The binder covers a mixed surface on its target, a DUF4019 domain-containing protein: a helical patch rich in methionine and other nonpolar residues, neighbouring strands where aliphatic and charged side chains mingle, and a short loop.

The target sequence: MYRLTIFLMLLSANTYANDAGVTSVYLEFESAYLSNDVEKFEPWLHNEYTLVQSLNVPDIGKDSRSVTKEQLLGAMKMMGKPSSMPQSSGDSVEILNQTDETFCAASTTLNRTTVSGLNYEEKEVRKVCFSRDDKKYLATTHEIDVFYKKL

The starting design, a helical minibinder of 85 residues: MSFYLFFFMLENQEVIKDYIKRIKKSKDEKEKKKLIEELFRKIPKNQRATLMVALLSELGDELSSGKVDEKVIIKAYKKLAREDE

The two are predicted to dock like this:
């Protein structure tokens, strides 16, 4: 029992490292991003890292903004760490455009936001592309589309 | 809160806080409508959808109680979008 359990854990770990490595890379990046912890997040950023963010209210309008690396790091410092960690993308991660040196990951999260009895669905669609630098991946492009819909 | 909404609020904090305070104090529906339209006019057109979300958040209690009608905010957005065409 115990030795069989160890073997299965080791096999799963090896399989995980070889087959799902980039998904784990994205989830680690996402965790650092959501933490608002500059010390955890900044090491993930390629020198050319860019963030484009849009805010969409369907049937009404859309606004879009480019955010520089320095603006994002500054905002994380000002906002500080959240009192509780935001929801992870978990099962919604899709790996795109994978090569030996690069990959992109896309994910979607849904939240219900209540404002004094008004319920909104906040849908966040994320896409992040990474480039391998030596033995680690660095984020190069980050796209976030936020959709608000009244329920 | 998304970083986009955070940057928007930070950049526009003084004007938004002033108008929110004035809207919350008003008891005249025509005055509230005028203030909302004035605020949309002061914000660049490429940030007005963001302003709408910010108003829904900042005026949550007033919307829930009926002191502010959500339709007034939506109509103000659409009115200025038509004027800017």
């Amino acid at each position: 029992m115990y030795r069989l359990t160890i073997f299965l854990m080791l096999l799963s770990a090896n399989t995980y490292a070889n087959d799902a490595g980039v998904t784990s890379v994205y989830l680690e990046f996402e965790s650092a991003y959501l933490s608002n912890d500059v010390e955890k997040f900044e090491p993930w950023l390629h020198n050319e890292y860019t963030l484009v963010q849009s805010l969409n209210v369907p049937d009404i309008g859309k606004d879009s903004r480019s955010v520089t690396k320095e603006q994002l790091l500054g905002a994380m410092k000002m906002m500080g760490k959240p009192s509780s960690m935001p929801q992870s993308s978990g099962d919604s991660v899709e790996i795109l455009n994978q090569t030996d040196e690069t990959f992109c990951a896309a994910s979607t999260t849904l939240n219900r936001t209540t404002v004094s009895g008004l319920n909104y669905e906040e849908k966040e669609v994320r896409k992040v592309c990474f480039s391998r630098d030596d033995k680690k991946y660095l984020a190069t492009t980050h796209e976030i589309d936020v959709f608000y819909k009244k329920l | 809160m998304s970083f986009y909404l955070f940057f928007f609020m930070l950049e526009n904090q003084e004007v938004i806080k002033d108008y929110i305070k004035r809207i919350k104090k008003s008891k005249d529906e025509k005055e509230k409508k005028k203030l909302i339209e004035e605020l949309f006019r002061k914000i660049p057109k490429n940030q007005r959808a963001t302003l709408m979300v910010a108003l829904l958040s900042e005026l949550g209690d007033e919307l829930s109680s009926g002191k502010v009608d959500e339709k007034v905010i939506i109509k103000a957005y659409k009115k200025l979008a038509r004027e800017d065409e």

Nothing here is measured; structures and binding effects alike are computed. Each round makes a replacement in the binder and compares it with the baseline, the best design so far.

Tyr4, in the binder's first helix, lies against target Gln53, Leu55, Asp63, Ser64 and Arg65, with a backbone hydrogen bond to Gln53. Does Tyr4Met bring a gain in affinity? Yes, predicted affinity improves, and Met4 enters the baseline. Methionine keeps those contacts and also reaches target Ser54. A flexible, uncharged chain may settle against these strands more easily than a rigid ring.

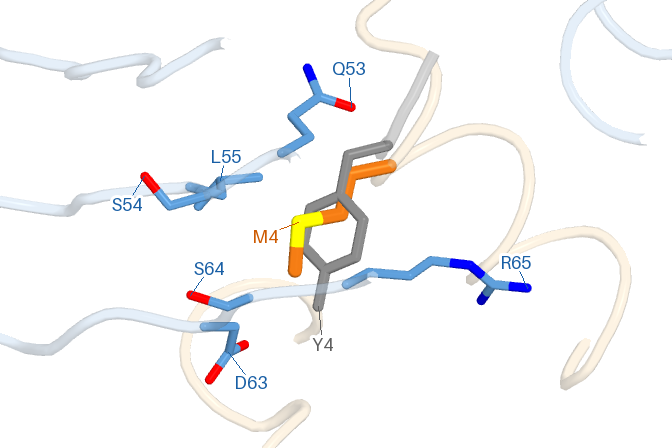
Tyr4Met, with the old side chain gray, the new one orange, and target Gln53, Ser54, Leu55, Asp63, Ser64 and Arg65 blue. These views use one predicted model apiece and draw its polar contacts as dashes; the text counts only contacts that most of the models share.

Glu58, in the binder's third helix, makes no lasting contact with the target. Does Glu58Gln strengthen binding? No, modelled binding stays about the same, and the baseline stands. Glutamine finds no partner either, so the charge probably matters little here.

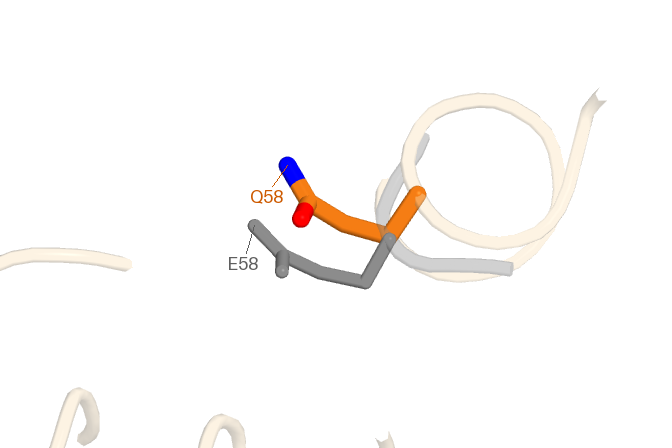
Glu58Gln, with no target residue near enough to draw.

Ala49, in the same helix, rests on target Gly61 and Lys62, and its backbone hydrogen-bonds to Asp63. What is Ala49Val likely to do to binding? It is predicted to enhance it, and Val49 is carried forward with Met4. Valine preserves the earlier contacts and adds packing against target Val57 and Asp63. Its extra methyl groups plausibly fill space that alanine leaves empty.

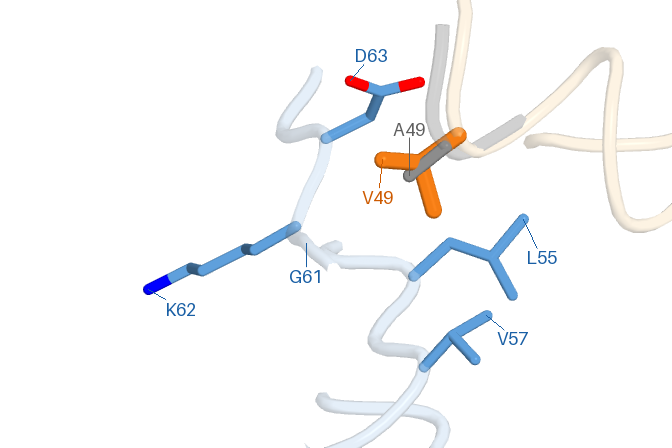
Ala49Val beside target Leu55, Val57, Gly61, Lys62 and Asp63.

One turn along, binder Met52 touches target Val57 and Ile60. Does Met52Tyr reduce binding? No, predicted binding holds, though without a gain the baseline keeps methionine. Tyrosine covers the same pair, suggesting that either large side chain serves. Elsewhere, hydrogen bonds form from binder Phe3's backbone to target Gln53 and from binder Tyr77 to target Ile60's backbone, while the bond from binder Glu70 to target Tyr120 disappears.

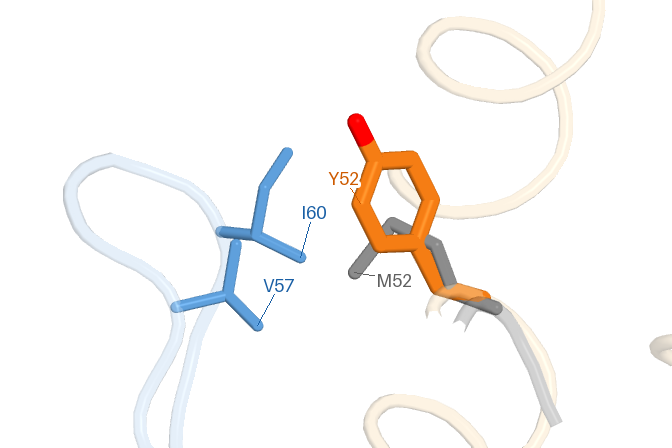
Met52Tyr against target Val57 and Ile60.

In the baseline, Asp61 of the binder's third helix only grazes target Ser116. What is the verdict on Asp61Lys: tighter, looser or the same? About the same, by prediction, so Asp61 stays. Lysine is just as marginal a neighbour to the serine, which may be why reversing the charge has so little effect.

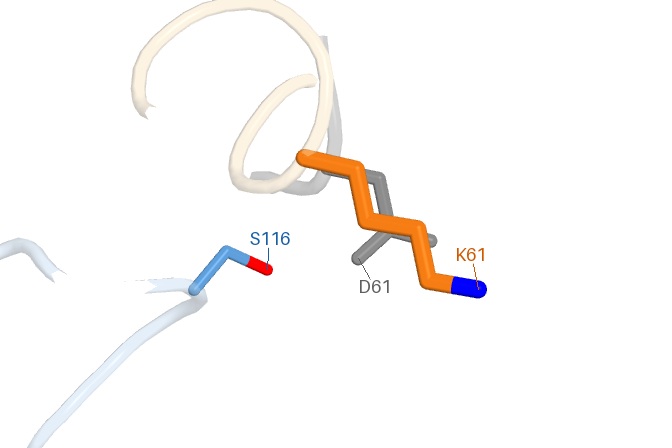
Asp61Lys near target Ser116.

Asn46, in a binder loop, makes only glancing contact with target Asp63. Does Asn46Lys raise affinity? No, computed affinity is essentially unchanged, and the replacement is dropped. Lysine also just brushes the aspartate and forms no salt bridge. An opposite charge in the neighbourhood is apparently not enough.

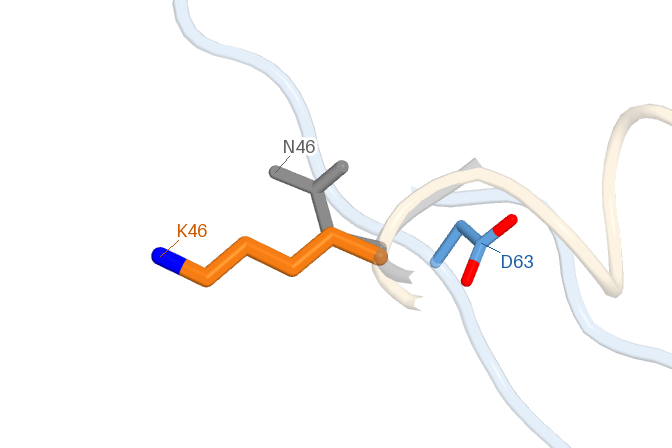
Asn46Lys near target Asp63.

Tyr77, in the binder's fourth helix, leans on target Ile60. Does Tyr77Lys strengthen binding? No, predicted binding becomes far weaker, and the baseline keeps tyrosine. Lysine hydrogen-bonds to the backbone of Ile60 but gives up the packing. The binder also shifts, and its Phe3 loses target Leu72, Ala75 and Met76. The ring's nonpolar contact may therefore help seat the whole binder.

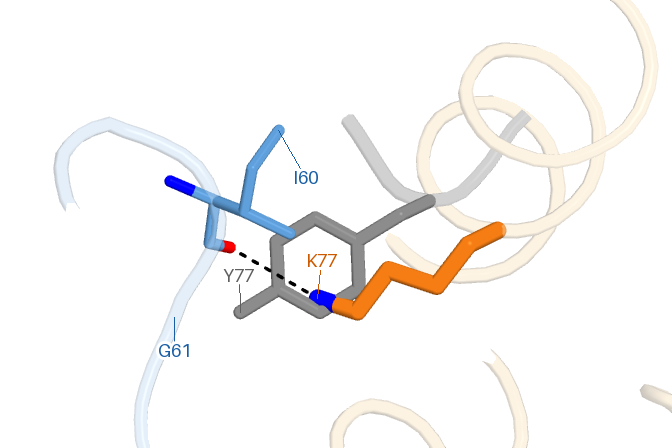
Tyr77Lys beside target Ile60 and Gly61.

Binder Val49 sits among target Val57, Gly61, Lys62 and Asp63, with its backbone bonded to Asp63. What is Val49Lys likely to do to binding? It is expected to diminish it greatly, so valine remains. Lysine gains a salt bridge to Asp63 and touches target Ile60, but loses Val57 and the backbone bond. Binder Arg48 also loses its backbone bond to Asp63, and binder Met52 and Ile74 part from target Val57 and Ile60, respectively. The long, charged chain seems to disrupt a close fit that is worth more than the salt bridge.

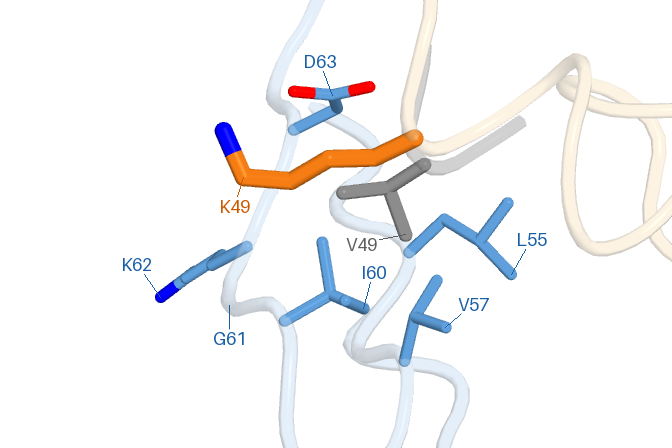
Val49Lys among target Leu55, Val57, Ile60, Gly61, Lys62 and Asp63.

Glu70, in the binder's fourth helix, hydrogen-bonds to target Tyr120 and lies against target Lys150 in a salt bridge. Does Glu70Ile reduce binding? No, modelled binding holds, and the baseline is unchanged. Isoleucine abandons those partners and merely skims target Leu118. Binder Met52 loses target Val57, while binder Gly60 gains a backbone hydrogen bond to target Ser116. Perhaps the glutamate's polar contacts do little more than repay the cost of shedding water.

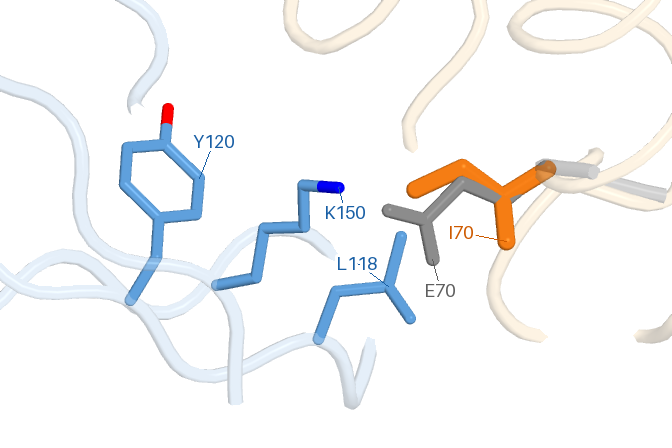
Glu70Ile with target Leu118, Tyr120 and Lys150.

Thr50, in the binder's third helix, touches target Leu55 and hydrogen-bonds to target Asp63 through both backbone and side chain. Is binding with Thr50Ile tighter, looser or the same? Looser, in the prediction, so threonine stays. Isoleucine packs against both residues and keeps the backbone bond, but has no hydroxyl to offer. Crowding the carboxylate while removing one of its partners is the likely cost.

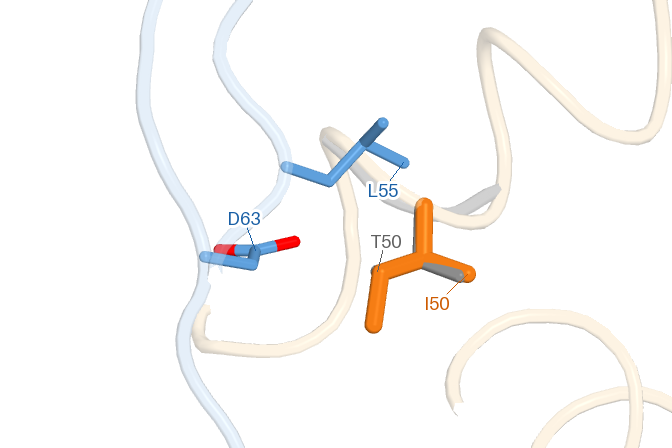
Thr50Ile against target Leu55 and Asp63.

Farther along that helix, binder Ser64 rests against Ser116 in the target's loop. Does Ser64Leu bring a gain in affinity? No, predicted affinity is about the same, and serine is retained. Leucine reaches only the same small, polar partner, which presumably offers little nonpolar surface to bury.

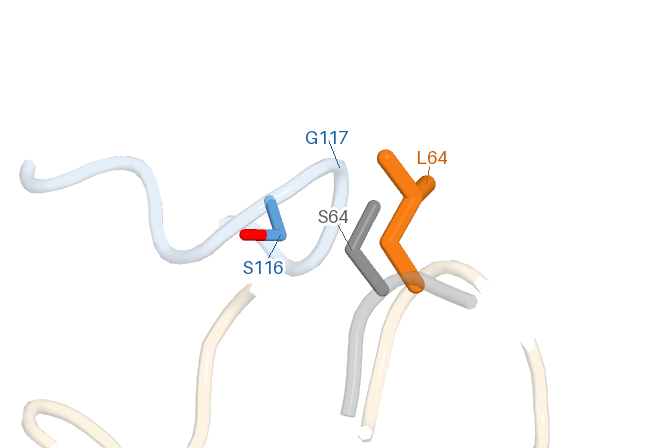
Ser64Leu beside target Ser116 and Gly117.

Phe6, in the binder's first helix, covers Ala75, Met78 and Met79 on the target's helical patch. Does Phe6Asn strengthen binding? No, computed binding gets weaker, and the baseline stands. Of those partners, asparagine keeps only Met79. Binder Met4 also loses its backbone bond to target Gln53, although binder Ser2 picks up target Val146. A small amide is probably a poor substitute for a broad ring on this greasy surface.

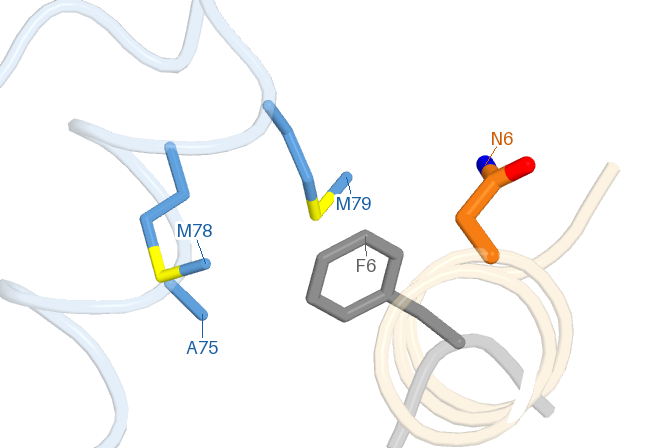
Phe6Asn against target Ala75, Met78 and Met79.

A turn away, binder Leu10 meets target Met78. What is Leu10Met likely to do to binding? Next to nothing, the prediction says, so leucine stays. Methionine meets the same residue, and the two nonpolar chains, similar in size, appear to do the same job.

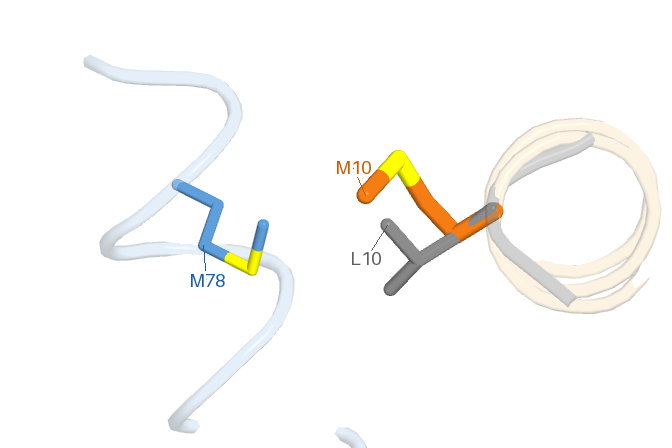
Leu10Met beside target Met78.

Val53, in the binder's third helix, contacts target Leu55 and Tyr148. Does Val53Leu reduce binding? No, binding is expected to hold, and the round leaves the baseline as it is. Leucine keeps both partners and reaches target Val57, but binder Val49 loses its own contact with that residue. The gain and the loss may simply cancel.

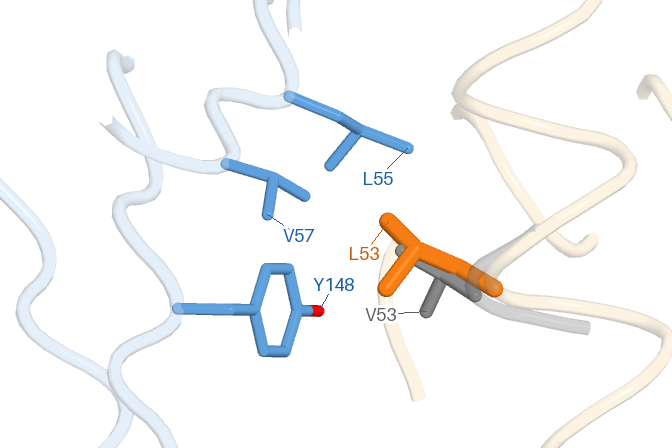
Val53Leu among target Leu55, Val57 and Tyr148.

Binder Glu70 still engages target Tyr120 and Lys150. What is the verdict on Glu70Asp: tighter, looser or the same? Looser, as modelled, so glutamate remains. Aspartate keeps the salt bridge but loses the hydrogen bond and the packing, and the binder moves. Its Phe3 leaves target Tyr33, Leu72 and Ala75, its Leu5 meets target Gln53 and Leu72, and its Ser2 hydrogen-bonds to target Glu124. Since isoleucine is tolerated here, the lost local contacts are an unlikely explanation. Holding the salt bridge with a shorter chain may instead pull the binder out of place.

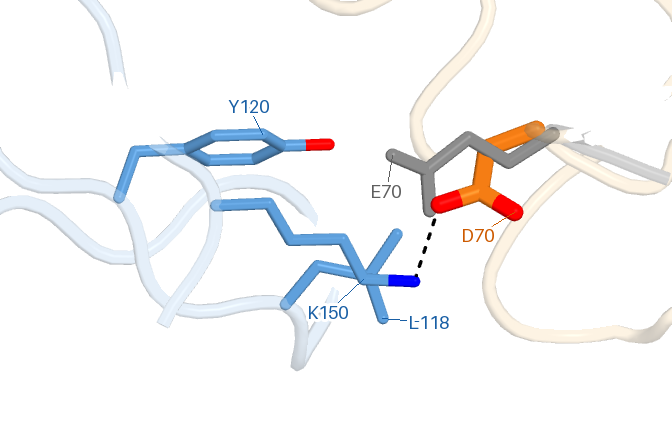
Glu70Asp with target Leu118, Tyr120 and Lys150.

Binder Met4 spans target Gln53 to Leu55 and Asp63 to Arg65, with its backbone bonded to Gln53. Does Met4Tyr raise affinity? No, it lowers predicted affinity, in agreement with the first round, and methionine stays. Tyrosine this time touches all the same residues, including Ser54, so that contact cannot by itself explain methionine's advantage. It trades the Gln53 bond for one to the backbone of target Ser64, and binder Gly60 gains a backbone bond to target Ser116. Ease of fit remains a plausible reason, but the contacts do not settle it.

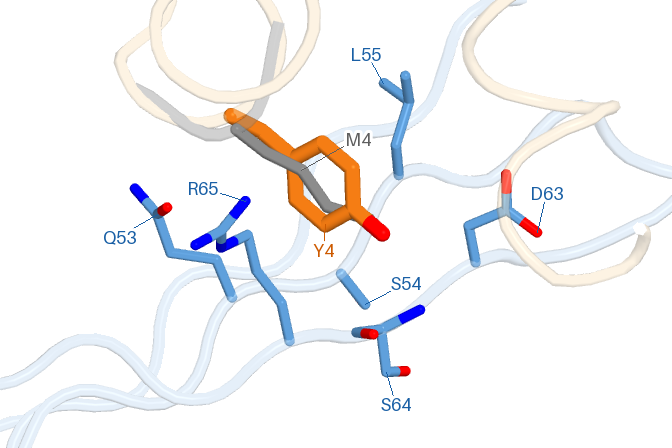
Met4Tyr among target Gln53, Ser54, Leu55, Asp63, Ser64 and Arg65.

The target residues touching binder Met4 include both acidic Asp63 and basic Arg65. Does Met4Arg strengthen binding? No, predicted binding is far weaker, and the baseline keeps methionine. Arginine retains the backbone bond to target Gln53 and forms a salt bridge with Asp63, but no longer packs against target Ser54, Asp63 or Ser64. It also brings its positive charge close to Arg65. Repulsion and poorer packing probably outweigh the new attraction.

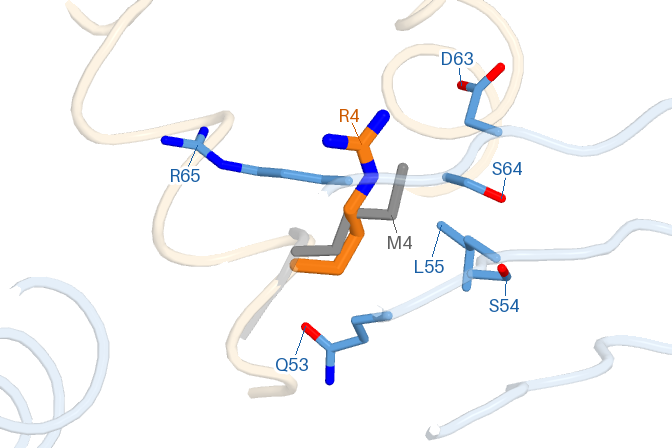
Met4Arg among target Gln53, Ser54, Leu55, Asp63, Ser64 and Arg65.

The best design overall is Tyr4Met + Ala49Val. It is predicted to bind far better than the starting design, and its interface is modelled with confidence.

Its sequence: MSFMLFFFMLENQEVIKDYIKRIKKSKDEKEKKKLIEELFRKIPKNQRVTLMVALLSELGDELSSGKVDEKVIIKAYKKLAREDE

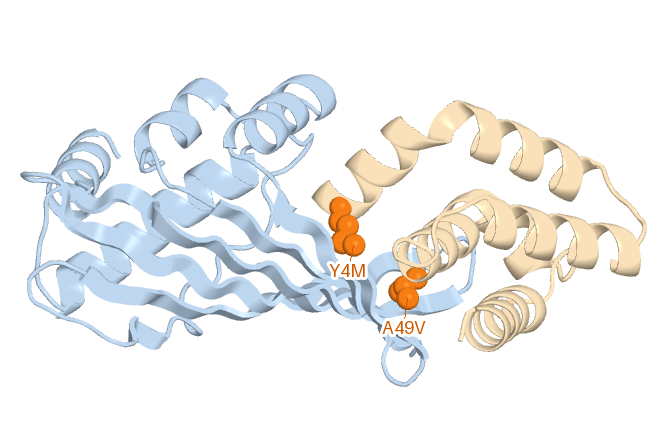
The whole final complex, with the target pale blue, the binder pale orange, and the binder's Met4 and Val49 side chains as orange spheres.

What, then, does this target want from a binder? On its helical patch, the predictions favor broad nonpolar side chains. Binder Phe3, Phe6, Phe7 and Leu10 supply them, although only positions 6 and 10 are tested. Along the target's strands, they favor flexible, uncharged methionine at binder position 4, compact valine at 49, a hydroxyl at 50 to pair with target Asp63, and an aromatic ring at 77 against target Ile60. Backbone hydrogen bonds from binder residues 48 to 50 also converge on Asp63, and they appear worth preserving.

The predictions tolerate the alternative hydrophobic or aromatic side chains tried at binder positions 10, 52 and 53, and show no real gain from the replacements at 46, 58, 61 and 64. Position 70 accepts glutamate or isoleucine but fares worse with aspartate. The models also disfavor a small polar residue at 6 and the loss of the hydroxyl at 50. Above all, they argue against long, positively charged side chains at 4, 49 and 77, where a new salt bridge or hydrogen bond comes at the expense of close packing.